Target, hippocalcin-like protein 1 from Pectinidae: MGNKSSLPSPRTMKELRAVLSDEYTNEEILGWFEQYKASLSRGESKLTMEAFIRVYSRLFEGEASNFAEQVFRVFDTDGNGVVDFKEFMMGIYVSGSPLEEDMKLDWAFKMYDMNGDGYITKDEMKFMFTSICRMTLAQISGNNSTPEELTDYFFERFDEDNDNRISNKEFVSRARNHREIIHMLEINPCPDD

Starting minibinder: MSEEEFSKEEFRREYREFRRLKRELFRRAVERGDSELAEEVAAAYLAHEGISPASKVAVLRGDPAEQIRIVKRFKEKVERALREQ

Co-folded model of the target and the binder:
Amino acid sequence: MGNKSSLPSPRTMKELRAVLSDEYTNEEILGWFEQYKASLSRGESKLTMEAFIRVYSRLFEGEASNFAEQVFRVFDTDGNGVVDFKEFMMGIYVSGSPLEEDMKLDWAFKMYDMNGDGYITKDEMKFMFTSICRMTLAQISGNNSTPEELTDYFFERFDEDNDNRISNKEFVSRARNHREIIHMLEINPCPDD
Amino acid sequence: MSEEEFSKEEFRREYREFRRLKRELFRRAVERGDSELAEEVAAAYLAHEGISPASKVAVLRGDPAEQIRIVKRFKEKVERALREQ
Repeated sequence: MGNKSSLPSPRTMKELRAVLSDEYTNEEILGWFEQYKASLSRGESKLTMEAFIRVYSRLFEGEASNFAEQVFRVFDTDGNGVVDFKEFMMGIYVSGSPLEEDMKLDWAFKMYDMNGDGYITKDEMKFMFTSICRMTLAQISGNNSTPEELTDYFFERFDEDNDNRISNKEFVSRARNHREIIHMLEINPCPDD
Repeated sequence: MSEEEFSKEEFRREYREFRRLKRELFRRAVERGDSELAEEVAAAYLAHEGISPASKVAVLRGDPAEQIRIVKRFKEKVERALREQ
């Protein structure tokens, strides 16, 4: 039974219960632990970037690796290069649950702040829009907005200081006053009703 | 516009069905302990991260039908996984 424990540590379960009890039962958390273990690469005890991209990409027709890498980075909250079970569950929970507006905005900001320095640059935002288009095979332009045009649209609305970067404060302040931005940030576009 | 509202309604309906199917896939994976189904479950839940921004980018690009096709594609893959069980 070696190094793949049949149960998460008691500390991990306690931490997960403190956050997830309104969404998942203990049995469901343990079921997720089995799913997590089954998704690991052979010989690995935690989810690597390569395994995460492989699993993430299964449902997309296009090239999802660039976008999936950013999702992995946000899941990997301690930045150690792997996603442990707690990080996996927290990422699933945050992405899949109706959250208060501040938590949604923070998650969205982290997705765009590629180097984690507290600012989103035009290059970072363009990269993310490009990555989304490639993931869904929406690269053809024609009458559609390009990643550059989308980037310019958002910077025009967010960059209060005209310094070509968007701070967390600017992001939150502007997002609250722009309904189209709130719609872009919805993780769960169709909440339970 | 009226077409835009019909497209939103269809997207919401398809998205709710996708959510239902992925929960069913999860429930079966837990009941059976099937490791291959586990990867399908993980993929379905992780894809959730990509559906909203991809759908919004499609609308902003002027192709709202693409948001529906994205969700239908995910739905189809989960349905296939359920049938193979």

The site was a largely hydrophobic surface formed by several target helices and loops. The binder's second helix lay along it, reaching target Trp32, Phe52, Tyr56, Phe88 and Met184, while its first and third helices made flanking contacts. All structures and binding outcomes here were computed, not measured.

The first candidate was V57L, and neither it nor the starting design was predicted to be the better binder. In the second helix, binder Val57 had rested against target Phe129 and Ile132. Leucine kept Ile132 but traded Phe129 for Leu150, apparently an even exchange. The starting design stayed.

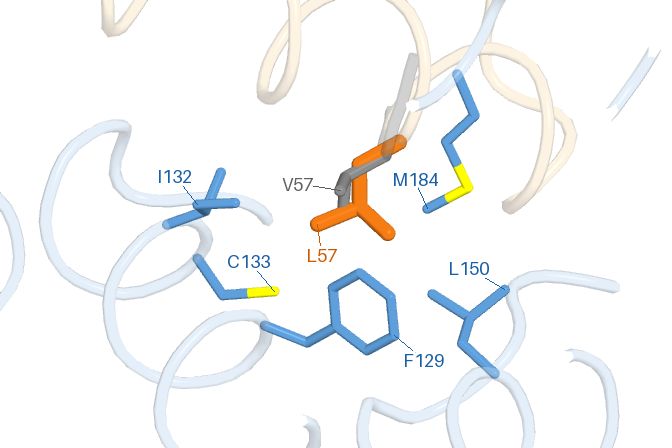
V57L near target Phe129, Ile132 and Leu150, with the old side chain gray, the new one orange and target residues blue. Dashes in these pictures mark polar contacts in a single prediction; only those that persist from model to model count as bonds in the text.

R19E+A38I+A43E+L60V made the binder far less sticky in the prediction, leaving no reliable pose. Binder Arg19 had grazed target Cys190, and binder Ala38 had met target Gln35 and Ala38. Glutamate at 43 put a charge where alanine had touched target Val55, Arg58 and Leu59, and valine at 60 shortened a side chain that had reached target Leu150 and Met184. No single change could be blamed, and all were dropped.

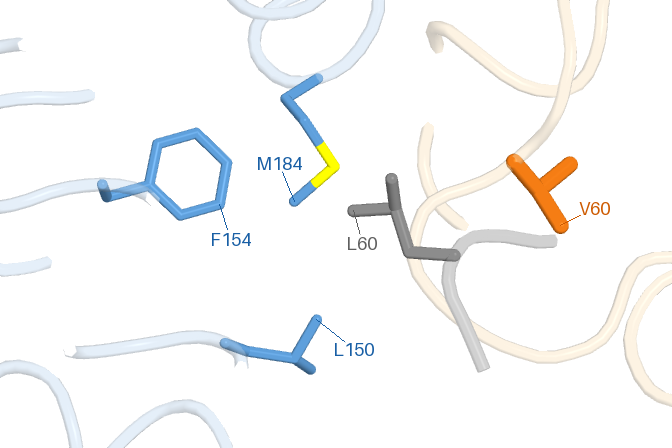
L60V laid onto the earlier pose, near target Leu150, Phe154 and Met184.

A42H had essentially no effect on predicted binding. Binder Ala42 had only skimmed target Ser39, Val55 and Phe88, whereas histidine hydrogen-bonded to Ser39 and leaned on the other two. Contacts lost elsewhere, including binder Ala43 with target Arg58, may have offset this. Alanine stayed.

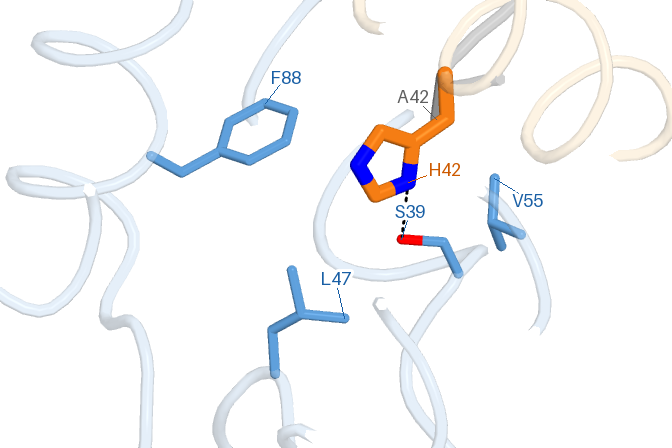
A42H near target Ser39, Val55 and Phe88.

V41S left a far stronger predicted binder. Binder Val41, in the second helix, had packed against target Trp32, while serine hydrogen-bonded to target Gln35. A small hydroxyl with a polar partner seemed to suit this spot better than a branched hydrocarbon. This became the best design so far.

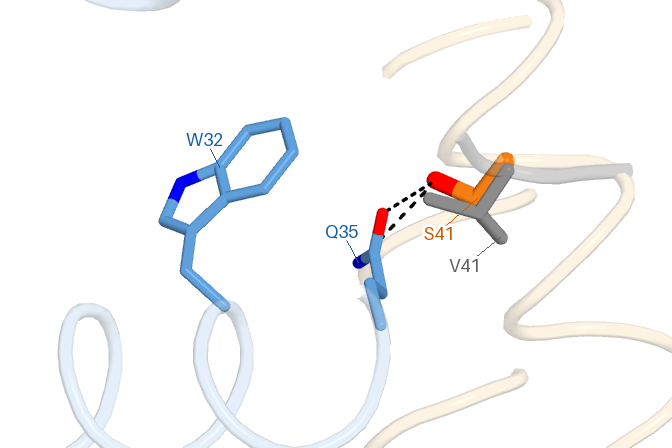
V41S near target Trp32 and Gln35.

Between A43F+A47E and the best design so far, the latter was by far the better predicted binder. The candidate found no dependable pose. Binder Ala43 had sat against target Val55 and Arg58, and binder Ala47 against target Leu59 and Phe60. Crowding by the ring or burial of the charge could have been responsible, and both alanines stayed.

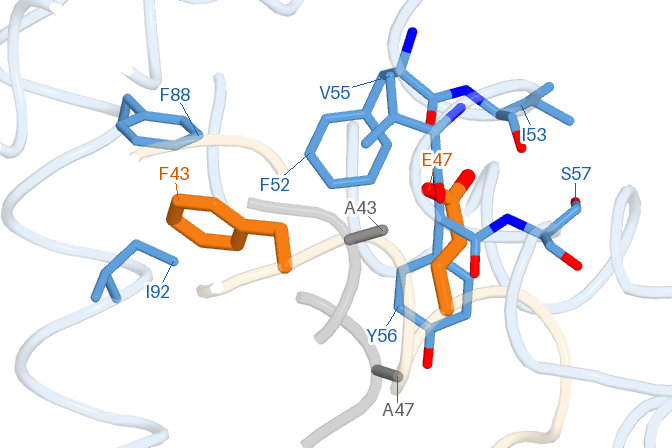
A43F+A47E laid onto the earlier pose, near target Phe52, Val55, Tyr56 and Phe88.

R61A rendered the modelled binder less sticky. Late in the second helix, binder Arg61 had hydrogen-bonded to the backbone of target Gln139 and Ser145 and lain along that loop. Alanine still touched target Ile140 and made a backbone bond to Asn143, but probably could not replace arginine's reach and hydrogen-bond donors. Arginine stayed.

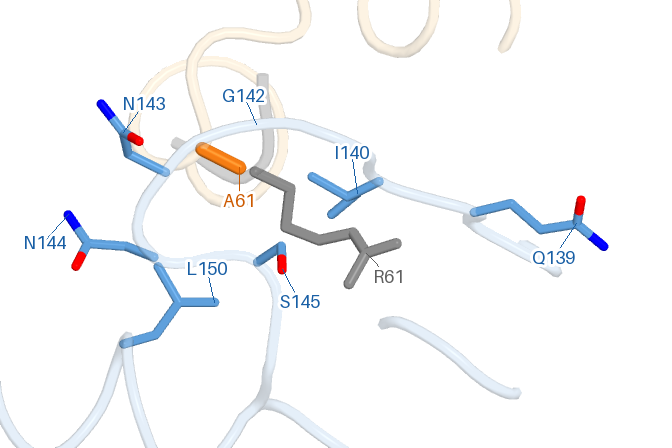
R61A near target Gln139, Ile140, Asn143 and Ser145.

V57L+F74L was favorable for predicted binding. Binder Leu57 now reached target Leu150 while keeping Phe129 and Ile132. In the third helix, binder Leu74 covered target Leu59 and Phe60 as phenylalanine had. V57L alone had been neutral in the starting design, so the gain may have come from F74L or from the combination with Ser41 present. Both changes entered the best design so far.

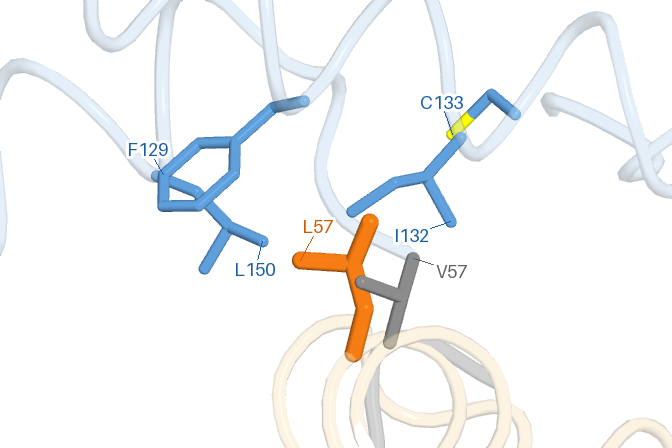
V57L near target Phe129, Ile132 and Leu150.

V59E+R61A left a weaker predicted binder. Binder position 59 had no lasting target contact as either residue. Alanine at 61 touched only target Ser145, giving up arginine's hydrogen bonds to target Gln139, Asn144 and Ser145. Given the earlier R61A result, this was the likelier cause. Neither change was kept.

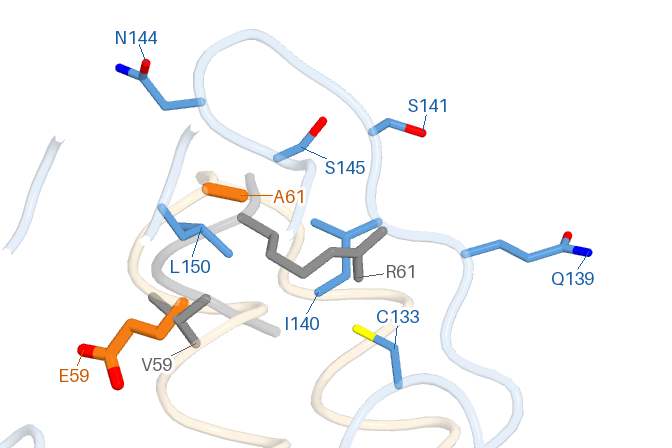
V59E+R61A near target Gln139, Asn144 and Ser145.

Of K56R and the best design so far, the latter was expected to bind better. Binder Lys56 had lain against target His183 and Met184. Arginine instead hydrogen-bonded to the backbone of target Glu186, while binder Ser52 lost its own bond there. The charge was unchanged, so side-chain shape probably mattered. Lysine stayed.

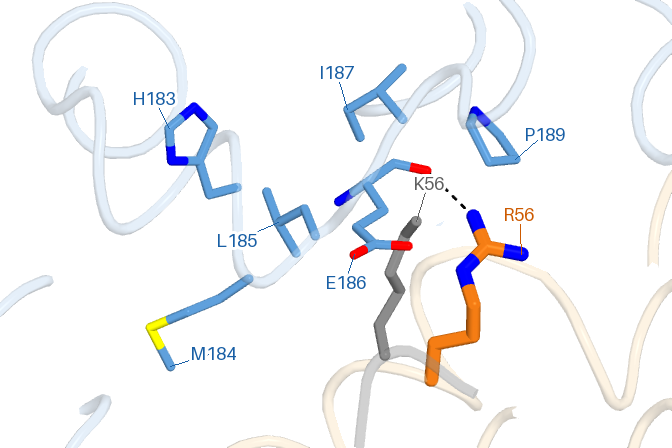
K56R near target His183, Met184 and Glu186.

D63T made the binder far less sticky by prediction, with no trustworthy pose. Binder Asp63, in the loop before the third helix, had only brushed target Gln139 and Asn144, too little to explain the result. Aspartate can stabilize the start of a helix, so the binder's own shape may have suffered. The change was discarded.

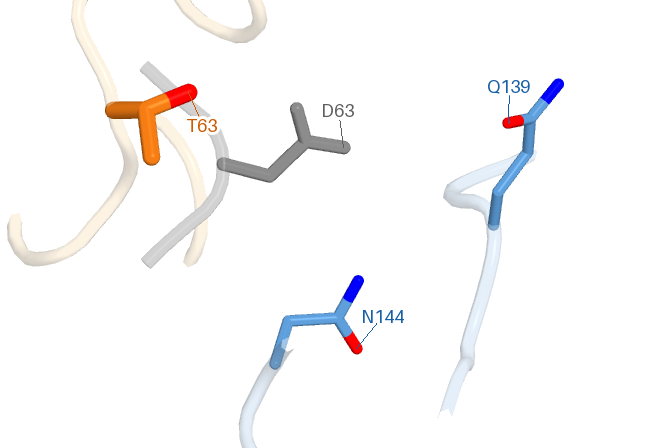
D63T laid onto the earlier pose, near target Gln139 and Asn144.

E49I+R61A was unfavorable for predicted binding. Binder Glu49, midway along the second helix, had touched target Phe75 and hydrogen-bonded to Ser95. Isoleucine lost that bond but added target Val71. Alanine at 61 lost the loop hydrogen bonds, and the pose shifted. Since R61A had already cost something alone, this said little about isoleucine. Neither change was carried forward.

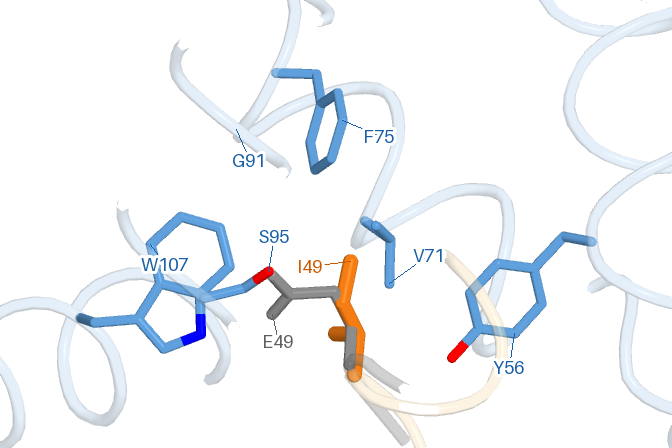
E49I near target Val71, Phe75 and Ser95.

S52D+K56R left a far weaker predicted binder with no credible pose. Binder Ser52 had hydrogen-bonded to the backbone of target Glu186 and nestled against Ile187 and Pro189, while binder Lys56 had met target His183 and Met184. K56R alone had done less harm, suggesting that aspartate added to it, perhaps by placing a negative charge near Glu186. Both were dropped.

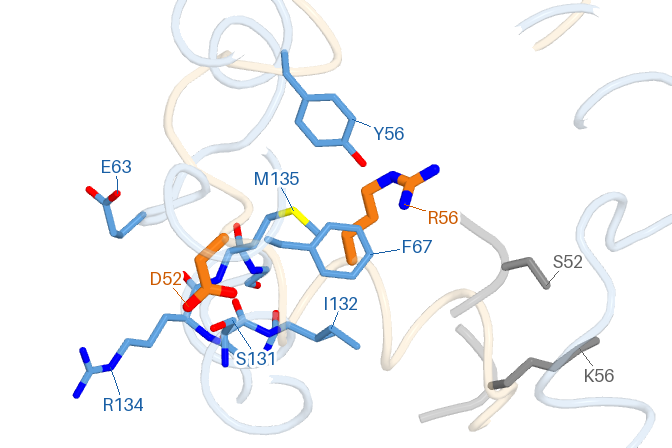
S52D+K56R laid onto the earlier pose, with target Tyr56, Phe67, Ile132 and Thr136.

Between A47I+I70V and the best design so far, the latter was the far better predicted binder. Isoleucine at binder 47 added target Tyr56 to alanine's partners, Leu59 and Phe60, and valine at binder 70 kept target Thr136. These contacts did not explain the drop, though others disappeared, including binder Tyr15's hydrogen bond to target Asn188. Neither change was kept.

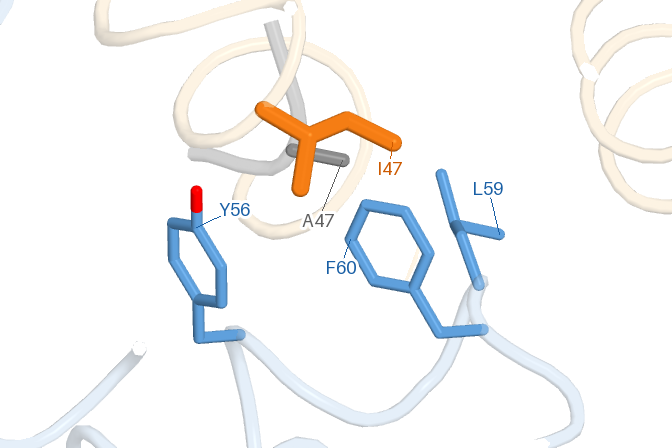
A47I near target Tyr56, Leu59 and Phe60.

E40L+E49I+P53Q+V59E rendered the binder stickier in the prediction. Binder Leu40 exchanged a salt bridge with target Arg58 for packing against Arg58 and Leu59, and binder Glu36 took up the bridge. Binder Ile49 kept target Phe75 and Ser95 and added Phe67, Val71, Trp107 and Met111, a setting that plausibly suited hydrocarbon better than charge. Binder Gln53 kept proline's contact with target Phe67, added Met111, and hydrogen-bonded to Tyr112 and the Met184 backbone. Binder Glu59 had no steady partner. The credit could not be divided, and all four entered the best design so far.

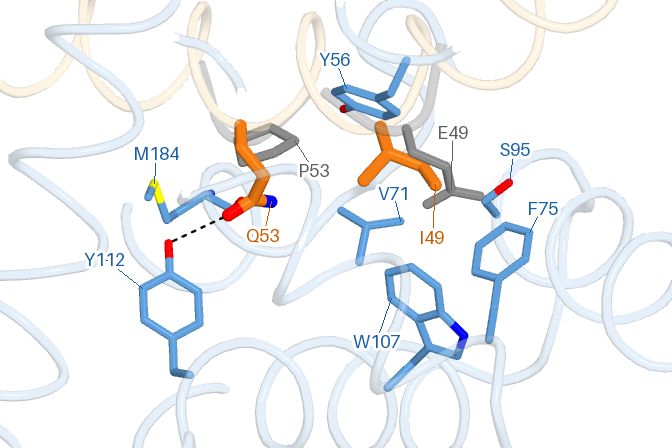
E49I+P53Q near target Val71, Phe75, Trp107, Tyr112 and Met184.

A43L+A47V+H48W+R61M was strongly unfavorable for predicted binding. Binder Leu43 added target Arg58, and binder Val47 added target Tyr56 and Leu59. However, tryptophan at binder 48 hardly reached the target and lost histidine's hydrogen bonds to the backbone of Ser95 and Ile187. Methionine at binder 61 lay against the target loop without arginine's bonds. The extra packing apparently did not compensate, and all four were dropped.

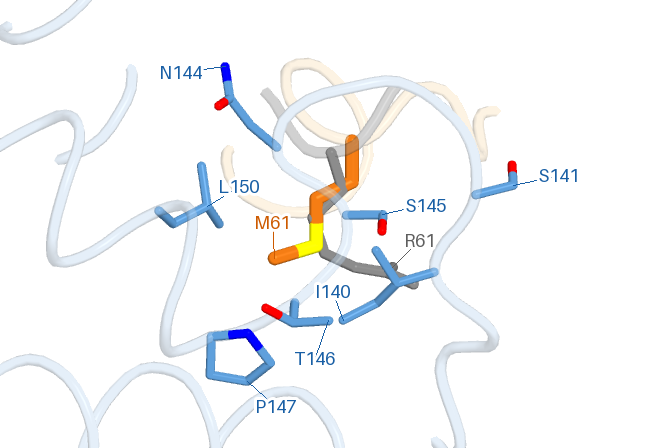
R61M near target Ile140, Ser145 and Leu150.

The best design overall carried E40L+V41S+E49I+P53Q+V57L+V59E+F74L. It had a confidently modelled interface and was predicted to bind far better than the start.

Final sequence: MSEEEFSKEEFRREYREFRRLKRELFRRAVERGDSELAELSAAAYLAHIGISQASKLAELRGDPAEQIRIVKRLKEKVERALREQ

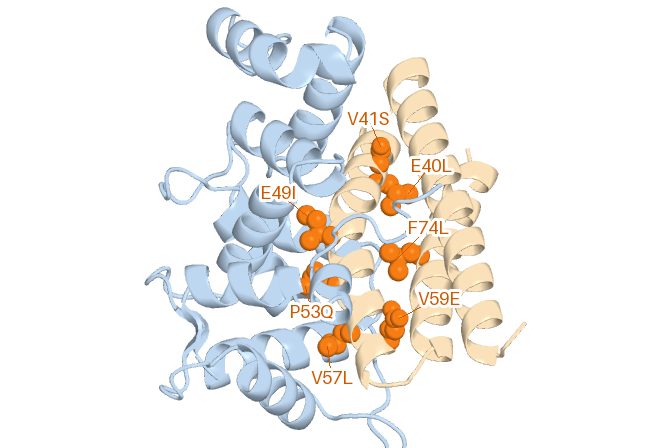
The final complex, with the target pale blue, the binder pale orange and side chains that differ from the start as orange spheres.

The predictions favored a binder whose second helix carried the interface with aliphatic side chains: Leu46 against target Phe52, Tyr56 and Phe88, Ile49 against target Val71, Phe75 and Trp107, and Leu57 against target Phe129 and Ile132. Binder Leu40 and Leu74 covered target Leu59. Around these, the predictions favored polar side chains with specific partners. The clearest cases were binder Ser41 with target Gln35, binder Arg61 with the target loop from Gln139 to Ser145, and binder Lys56 beside target His183 and Met184. Binder His48, Ser52 and Gln53 added bonds to the target backbone, though none was tested alone.

The changes to avoid were removing binder Arg61, replacing Lys56 with arginine, and replacing Asp63 with threonine. Every candidate that enlarged binder Ala43 or Ala47 also fared far worse in the predictions, although always alongside other changes, so small residues remained the safer choice there.